# Designing a minibinder against an acidic helical surface

A surface rich in carboxylates poses a chemical problem. Its charged groups are well hydrated, so a binder that covers them must repay the cost of displacing water, while also fitting the few nonpolar side chains between them. The target here, a two-component sensor kinase/response regulator from Enterobacteriaceae (possibly just one domain of it), presents such a surface on its helices.

Target sequence: MLQMLLDFLPEVRNKVEEQLVGENPEGLVDLIHKLHGSCGYSGVPRMKNLCQLIEQQLRSGTKEEDLEPELLELLDEMDNVGREASKILG

Starting binder, a 93-residue minibinder: GDEEILAVYDRIYEQAEPERRAAVVRARAAVEEILKDPRAKREFVKGFNEFMGRIAAAQASGNYDEEDRERDARVLVGLAELHLEKLRLRLAQ

Backbone model:
């Protein structure tokens, strides 16, 4: 469960970074939806809540460029989760 | 204004652990570069003001703690780095 989430994070991170610099990648909303699902029983409530917020805003019509702070927060939380998981998996 | 924005990064520096201060210095320098370019400045200031507004609202709620402050500082550092990268990419074309 946790390892599967960790294996997925690099793909999500790359696409978020592409969006932030204006490359406008395909499939960002679907990828965030998948990440949200992966957060289910994994003990990562902050990342789960961020994914839910971002997906909800995007589906309601908010433009990606207007979610710059939220996407930066998600990048930070992915780094945090990776660091905490490294301590556990050792 | 420009001075108020830079003051935010000075406060982040003052509150940062020593090992994080180099990143804050680079972020402040990035902001100085951004503020020199009118288009980059306008784009950066829009995001900066929106995020500062969210911080102000969170502070007013009474639930804003040190973890929140540290996270927000990291986001503000990231915002400066992002907008410098966008400026550099534009100028390289």

All structures here are computed, and so is every judgment that a change strengthens, weakens or preserves binding; nothing is measured.

The binder meets the target with helices 3 and 4. Helix 3 faces the target's Asp66, Pro69, Glu70 and Glu73. Helix 4 runs from the target's Arg46 and Asp76, past Leu72 and Glu68, to Leu20 and Val21. Each trial makes one change to the binder and is compared with the best design so far.

## 1. Phenylalanine in place of Gly78

The predicted effect of phenylalanine in place of Gly78 on binding is severely detrimental. The glycine, in helix 4, only grazes the target's Leu72, and the variant has no reliable bound arrangement. A likely reason is that the helix lies too close to the target here to admit an aromatic ring.

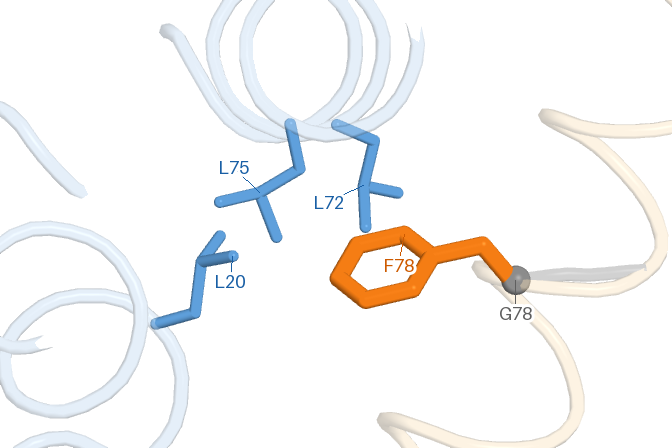
Phenylalanine in place of Gly78, overlaid on the earlier design's pose near Leu20, Leu72 and Leu75, with the old side chain gray, the new one orange and the target's residues blue. Throughout, dashed lines are the polar contacts of just the one model drawn; the text counts only contacts that most of the models share.

## 2. Tyrosine in place of Phe51

Relative to the best design so far, tyrosine in place of Phe51 makes the modelled interaction neither stronger nor weaker. This helix 3 ring still rests on the target's Pro69, and now also touches and hydrogen-bonds to Glu73. The new bond may merely replace one that the carboxylate made with water. Phenylalanine stays.

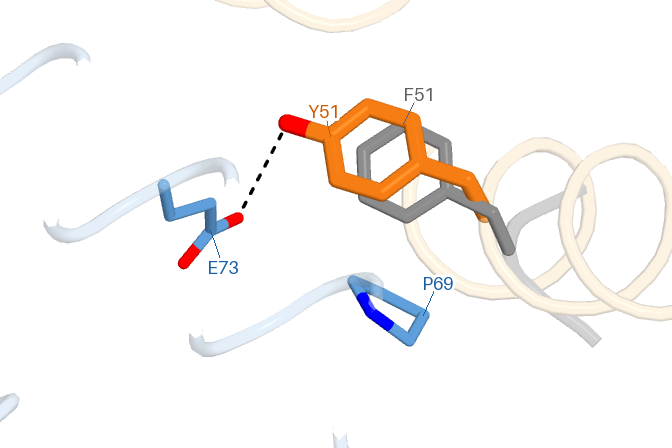
Tyrosine in place of Phe51, with the target's Pro69 and Glu73.

## 3. Glycine in place of Glu67

The computed outcome of glycine in place of Glu67 is essentially no change in engagement of the target. This helix 4 glutamate only brushes the target's Arg46, and glycine makes no lasting contact, while the binder's Lys86 gains a hydrogen bond to the backbone of target Leu20. Position 67 appears peripheral, and the change is not kept.

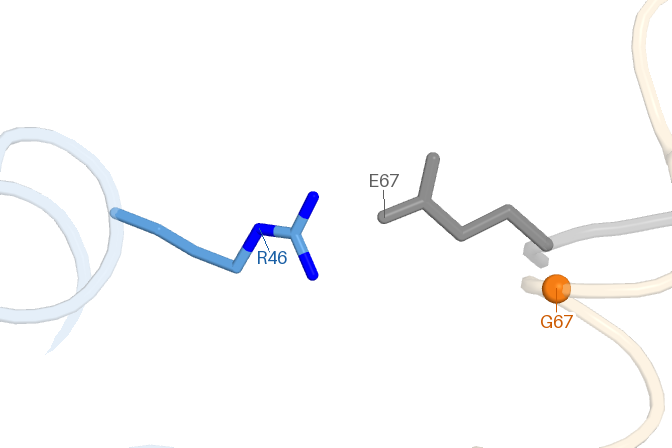
Glycine in place of Glu67, with the target's Arg46.

## 4. Alanine in place of Lys86

Alanine in place of Lys86 has a strongly unfavorable effect on predicted binding. The lysine, late in helix 4, forms a salt bridge with the target's Glu68. A methyl group offers neither the reach nor the charge, and no well-defined complex emerges, which suggests that this ion pair anchors the helix.

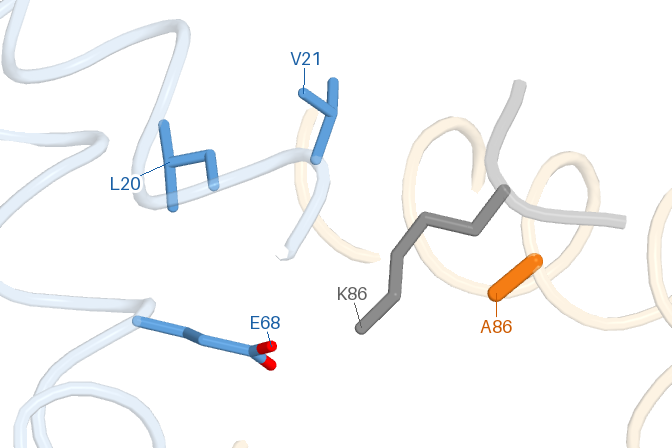
Alanine in place of Lys86, with the target's Leu20, Val21 and Glu68.

## 5. Glutamate in place of Arg71

Compared with the best design so far, glutamate in place of Arg71 makes the predicted interaction far weaker. The helix 4 arginine lies against the target's Arg46, positive beside positive, so reversing its charge looks attractive. Yet the variant cannot be placed on the target with confidence. The acidic surroundings, including target Glu73 and Asp76, may matter more than a single basic neighbor.

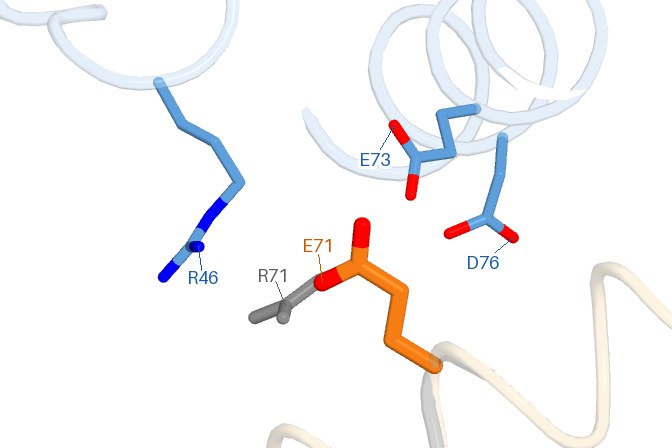
Glutamate in place of Arg71, overlaid on the earlier design's pose near the target's Arg46, Glu73 and Asp76.

## 6. Asparagine in place of Lys86

For engagement of the target, the expected outcome of asparagine in place of Lys86 is a large loss. Asparagine can donate hydrogen bonds, but it is short and neutral and cannot reproduce the salt bridge to target Glu68. The binding mode becomes uncertain, so polarity alone seems insufficient.

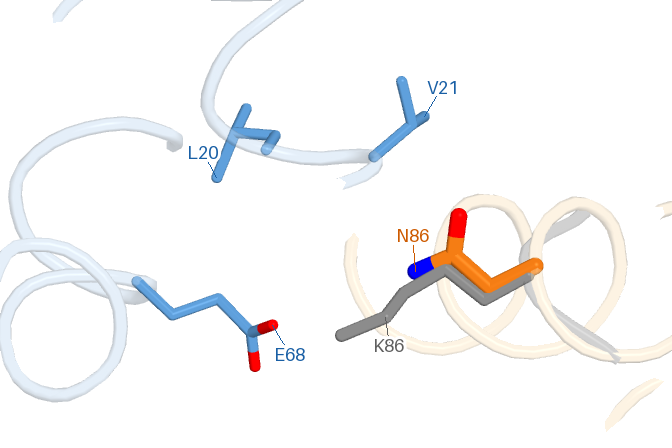
Asparagine in place of Lys86, overlaid on the earlier design's pose near the target's Leu20, Val21 and Glu68.

## 7. Tyrosine in place of Lys86

The modelled effect of tyrosine in place of Lys86 on binding is again very detrimental, and no dependable complex forms. Tyrosine has length and a hydroxyl group, but no charge to offer target Glu68. Small, polar and aromatic replacements fare alike, which points to the positive charge as the missing ingredient.

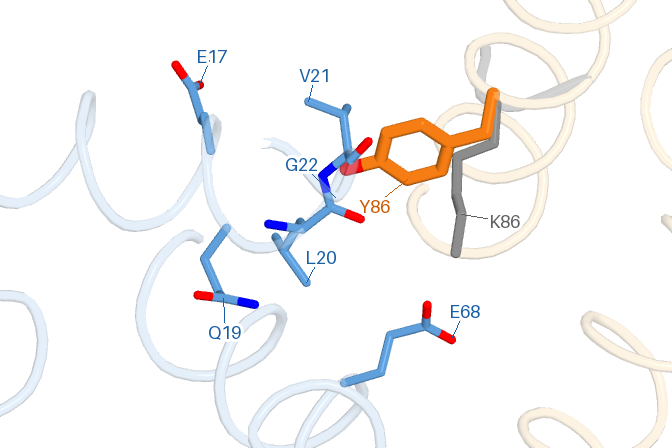
Tyrosine in place of Lys86, overlaid on the earlier design's pose near the target's Leu20, Val21 and Glu68.

## 8. Tyrosine in place of Arg74

Against the best design so far, tyrosine in place of Arg74 makes the computed interaction weaker. In helix 4, the arginine both lies against the target's Asp76 and forms a salt bridge with it; tyrosine keeps only the packing. The binder's Arg20 takes up a bridge to Asp76, although it comes close to the target's Arg83. Binder Lys46, Arg54 and His83 also lose polar links to target Asp66, Glu73 and Glu68, respectively, so the cost may be spread across the interface.

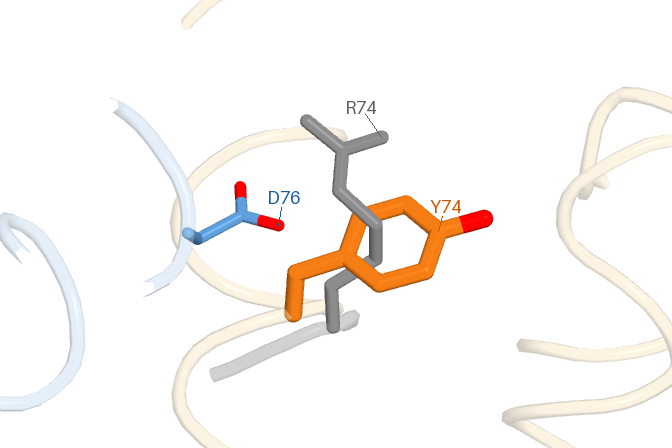
Tyrosine in place of Arg74, with the target's Asp76.

## 9. Arginine in place of Glu50

The predicted outcome of arginine in place of Glu50 is an improvement in engagement of the target. The helix 3 glutamate sits close to the target's Glu70, like charge against like. Arginine forms a salt bridge with Glu70 and a hydrogen bond to the backbone of target Asp66, and the binder's Val75 and Leu79 settle onto target Pro69. Turning repulsion into attraction probably explains the gain. Arg50 is carried forward.

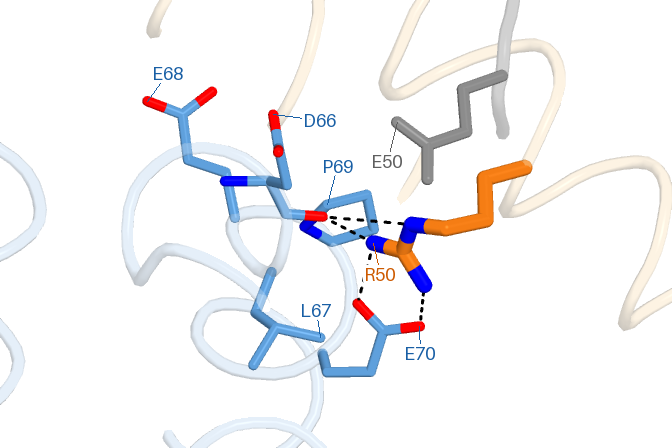
Arginine in place of Glu50, with the target's Asp66 through Glu70.

## 10. Tyrosine in place of Arg74, with Arg50 present

On this background, the effect of tyrosine in place of Arg74 on computed binding is detrimental. A salt bridge to target Asp76 again gives way to simple packing, and the binder's Arg71 stops lying against target Arg46. The same result in both settings supports a real preference for the ion pair.

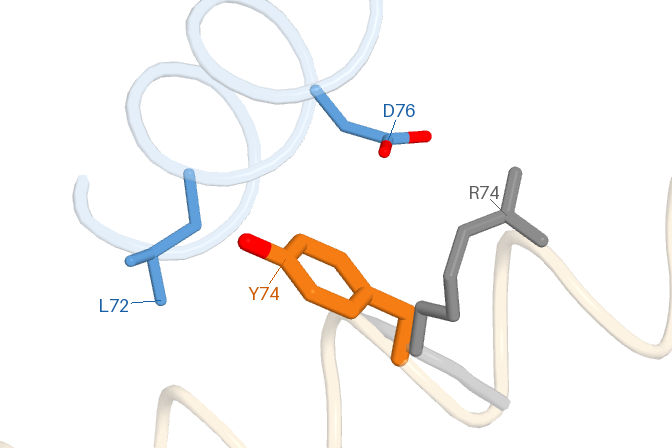
Tyrosine in place of Arg74, with the target's Leu72 and Asp76.

## 11. Lysine in place of Arg71

Lysine in place of Arg71 leaves the modelled interaction about as strong as in the best design so far. With Arg50 present, Arg71 bridges to the target's Glu73 while still touching Arg46. Lysine keeps the bridge and packs against Glu73, and the binder's Glu67 pairs with target Arg46. Either cation seems to serve, and arginine stays.

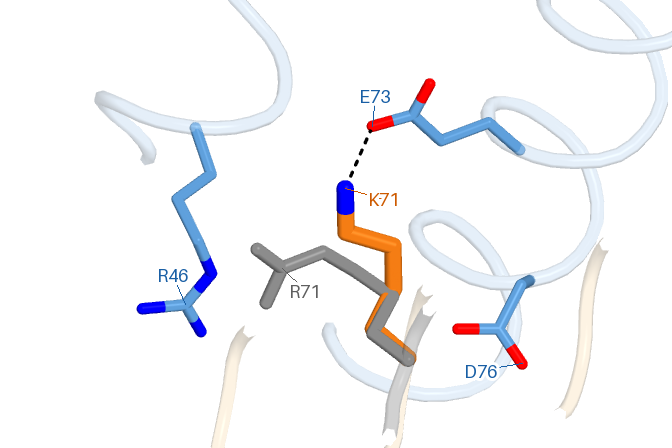
Lysine in place of Arg71, with the target's Arg46, Glu73 and Asp76.

## 12. Glutamate in place of Arg71, with Arg50 present

The expected outcome of glutamate in place of Arg71 is a loss of engagement, though a smaller one than in trial 5. Glutamate does form a salt bridge with the target's Arg46, along with a hydrogen bond to Asn80. However, it gives up the bridge to target Glu73 and sits near the carboxylates of Asp76 and Glu77. The new pairing apparently cannot pay for the wrong charge in an acidic neighborhood.

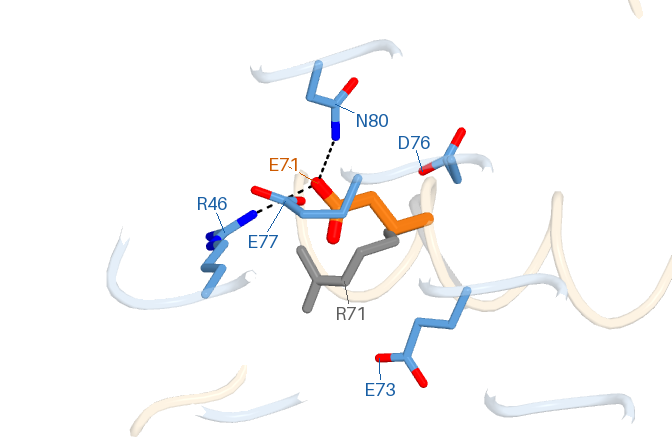
Glutamate in place of Arg71, with the target's Arg46, Glu73, Asp76, Glu77 and Asn80.

## 13. Histidine in place of Arg54

The predicted effect of histidine in place of Arg54 on binding is neutral. The helix 3 arginine packs against the target's Leu53 and Glu70 and bridges to Glu70 and Glu73, whereas histidine scarcely reaches Glu70. The contacts do not explain why so much can go at no cost. Arginine is retained.

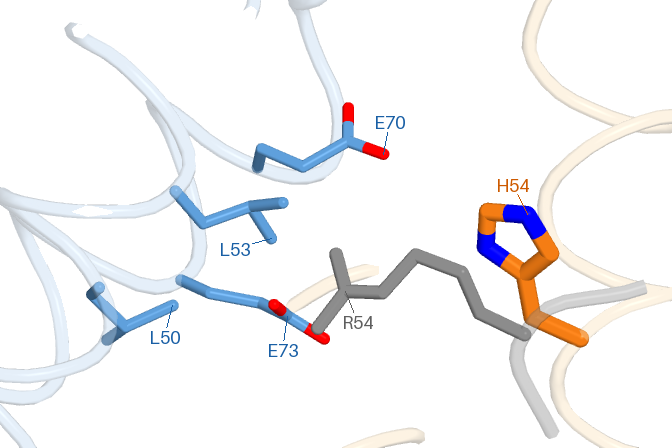
Histidine in place of Arg54, with the target's Leu50, Leu53, Glu70 and Glu73.

## 14. Leucine in place of Arg71

Relative to the best design so far, leucine in place of Arg71 makes the computed interaction much weaker. Leucine avoids the like-charge contact with target Arg46, but loses the bridge to Glu73 and simply rests on Asp76. Covering a carboxylate with hydrocarbon is generally costly. Together with lysine and glutamate, this result suggests that position 71 needs a positive charge.

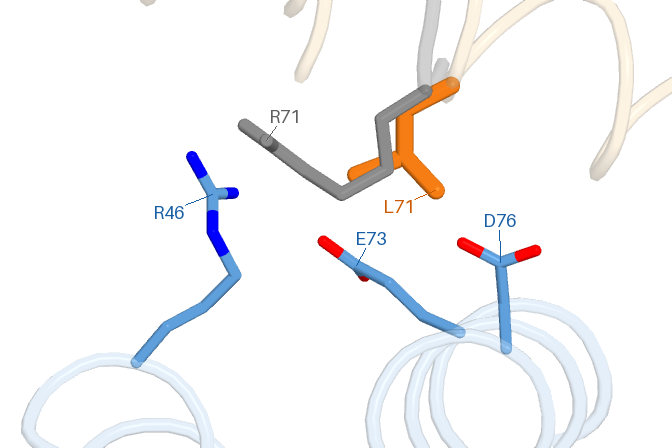
Leucine in place of Arg71, with the target's Arg46, Glu73 and Asp76.

## 15. Glutamine in place of Gly47

The modelled outcome of glutamine in place of Gly47 is better engagement of the target. The helix 3 glycine makes only glancing contact with the target's Pro69. Glutamine reaches across to hydrogen-bond with target Asp66 and the backbone of Glu65, and lies against Glu68. Some packing shifts elsewhere, but the gain plausibly comes from filling open space with an amide suited to its polar surroundings. Gln47 joins Arg50 in the best design so far.

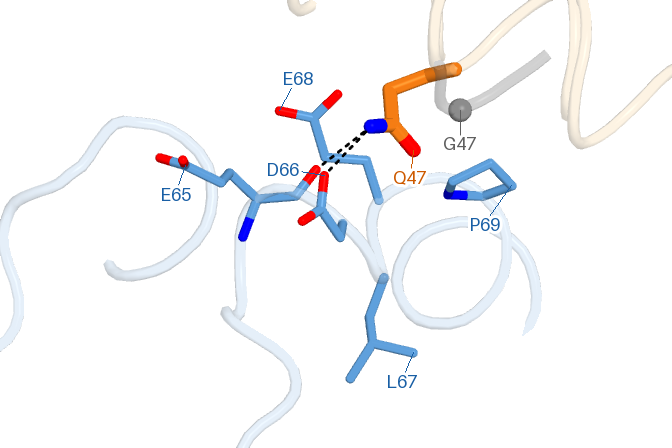
Glutamine in place of Gly47, with the target's Glu65 through Pro69.

## 16. Glutamine in place of Arg54

Glutamine in place of Arg54 has a neutral effect on predicted binding. Salt bridges to the target's Glu70 and Glu73 give way to a hydrogen bond with Glu70, and the binder's Val75 regains contact with target Leu72. As with histidine, the bridges prove dispensable, perhaps because binder Arg50 already pairs with Glu70. The change is not kept.

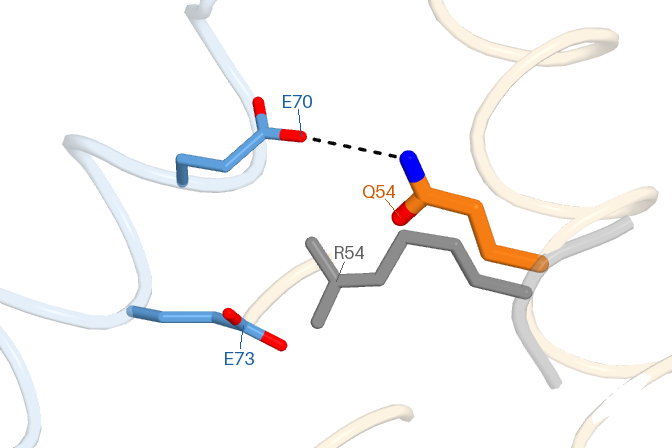
Glutamine in place of Arg54, with the target's Glu70 and Glu73.

## 17. Histidine in place of Phe51

Compared with the best design so far, histidine in place of Phe51 makes the predicted interaction stronger. Both rings rest on the target's Pro69. Elsewhere, binder Arg54 and Arg71 gain packing against target Glu70 and Glu73, while binder Arg50 and Glu85 lose it against target Pro69 and Val21. These shifts do not clearly explain the gain, although a smaller, polar ring may suit the acidic surroundings. His51 is kept.

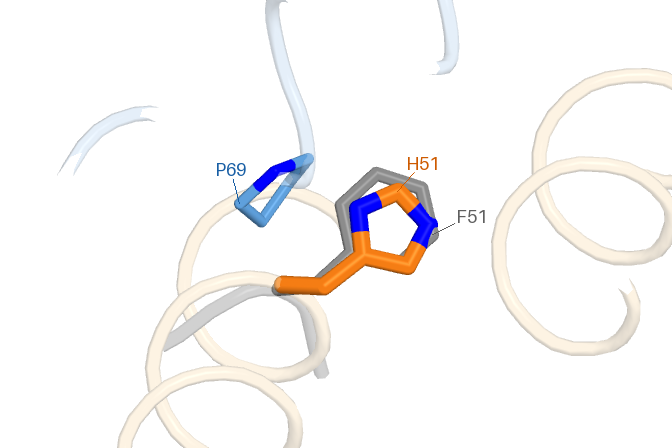
Histidine in place of Phe51, with the target's Pro69.

## What this target wants from a binder

The best design overall carries Gln47, Arg50 and His51, all in helix 3. It is predicted to bind far better than the starting design, with a confidently modelled interface.

Final sequence: GDEEILAVYDRIYEQAEPERRAAVVRARAAVEEILKDPRAKREFVKQFNRHMGRIAAAQASGNYDEEDRERDARVLVGLAELHLEKLRLRLAQ

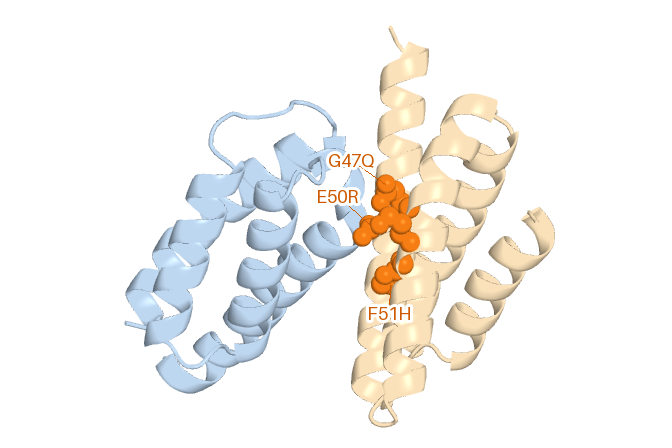
The whole final complex, with the target pale blue, the binder pale orange and the side chains that differ from the start as orange spheres.

The predictions favor positive charge at particular binder positions: lysine at 86 for the target's Glu68, arginine at 74 for Asp76, arginine at 50 for Glu70, and arginine or lysine at 71 near Glu73. They also favor glutamine at 47, reaching the backbone of target Glu65, and a ring at 51 over Pro69, with histidine faring best. Binder positions 54 and 67 tolerate the replacements tried.

The binder's Val75, Leu79 and Leu82 pack against target Pro69, Leu72 and Leu20, respectively, while binder Lys46 pairs with target Asp66 and binder His83 hydrogen-bonds to Glu68. None of these is varied, so their importance is inferred from structure alone.

The predictions disfavor an aromatic ring in place of Gly78, an acidic residue at 50 or 71, and uncharged replacements at 71, 74 or 86. Above all, they favor matching each side chain's charge to its whole neighborhood on the target, which can outweigh its nearest partner.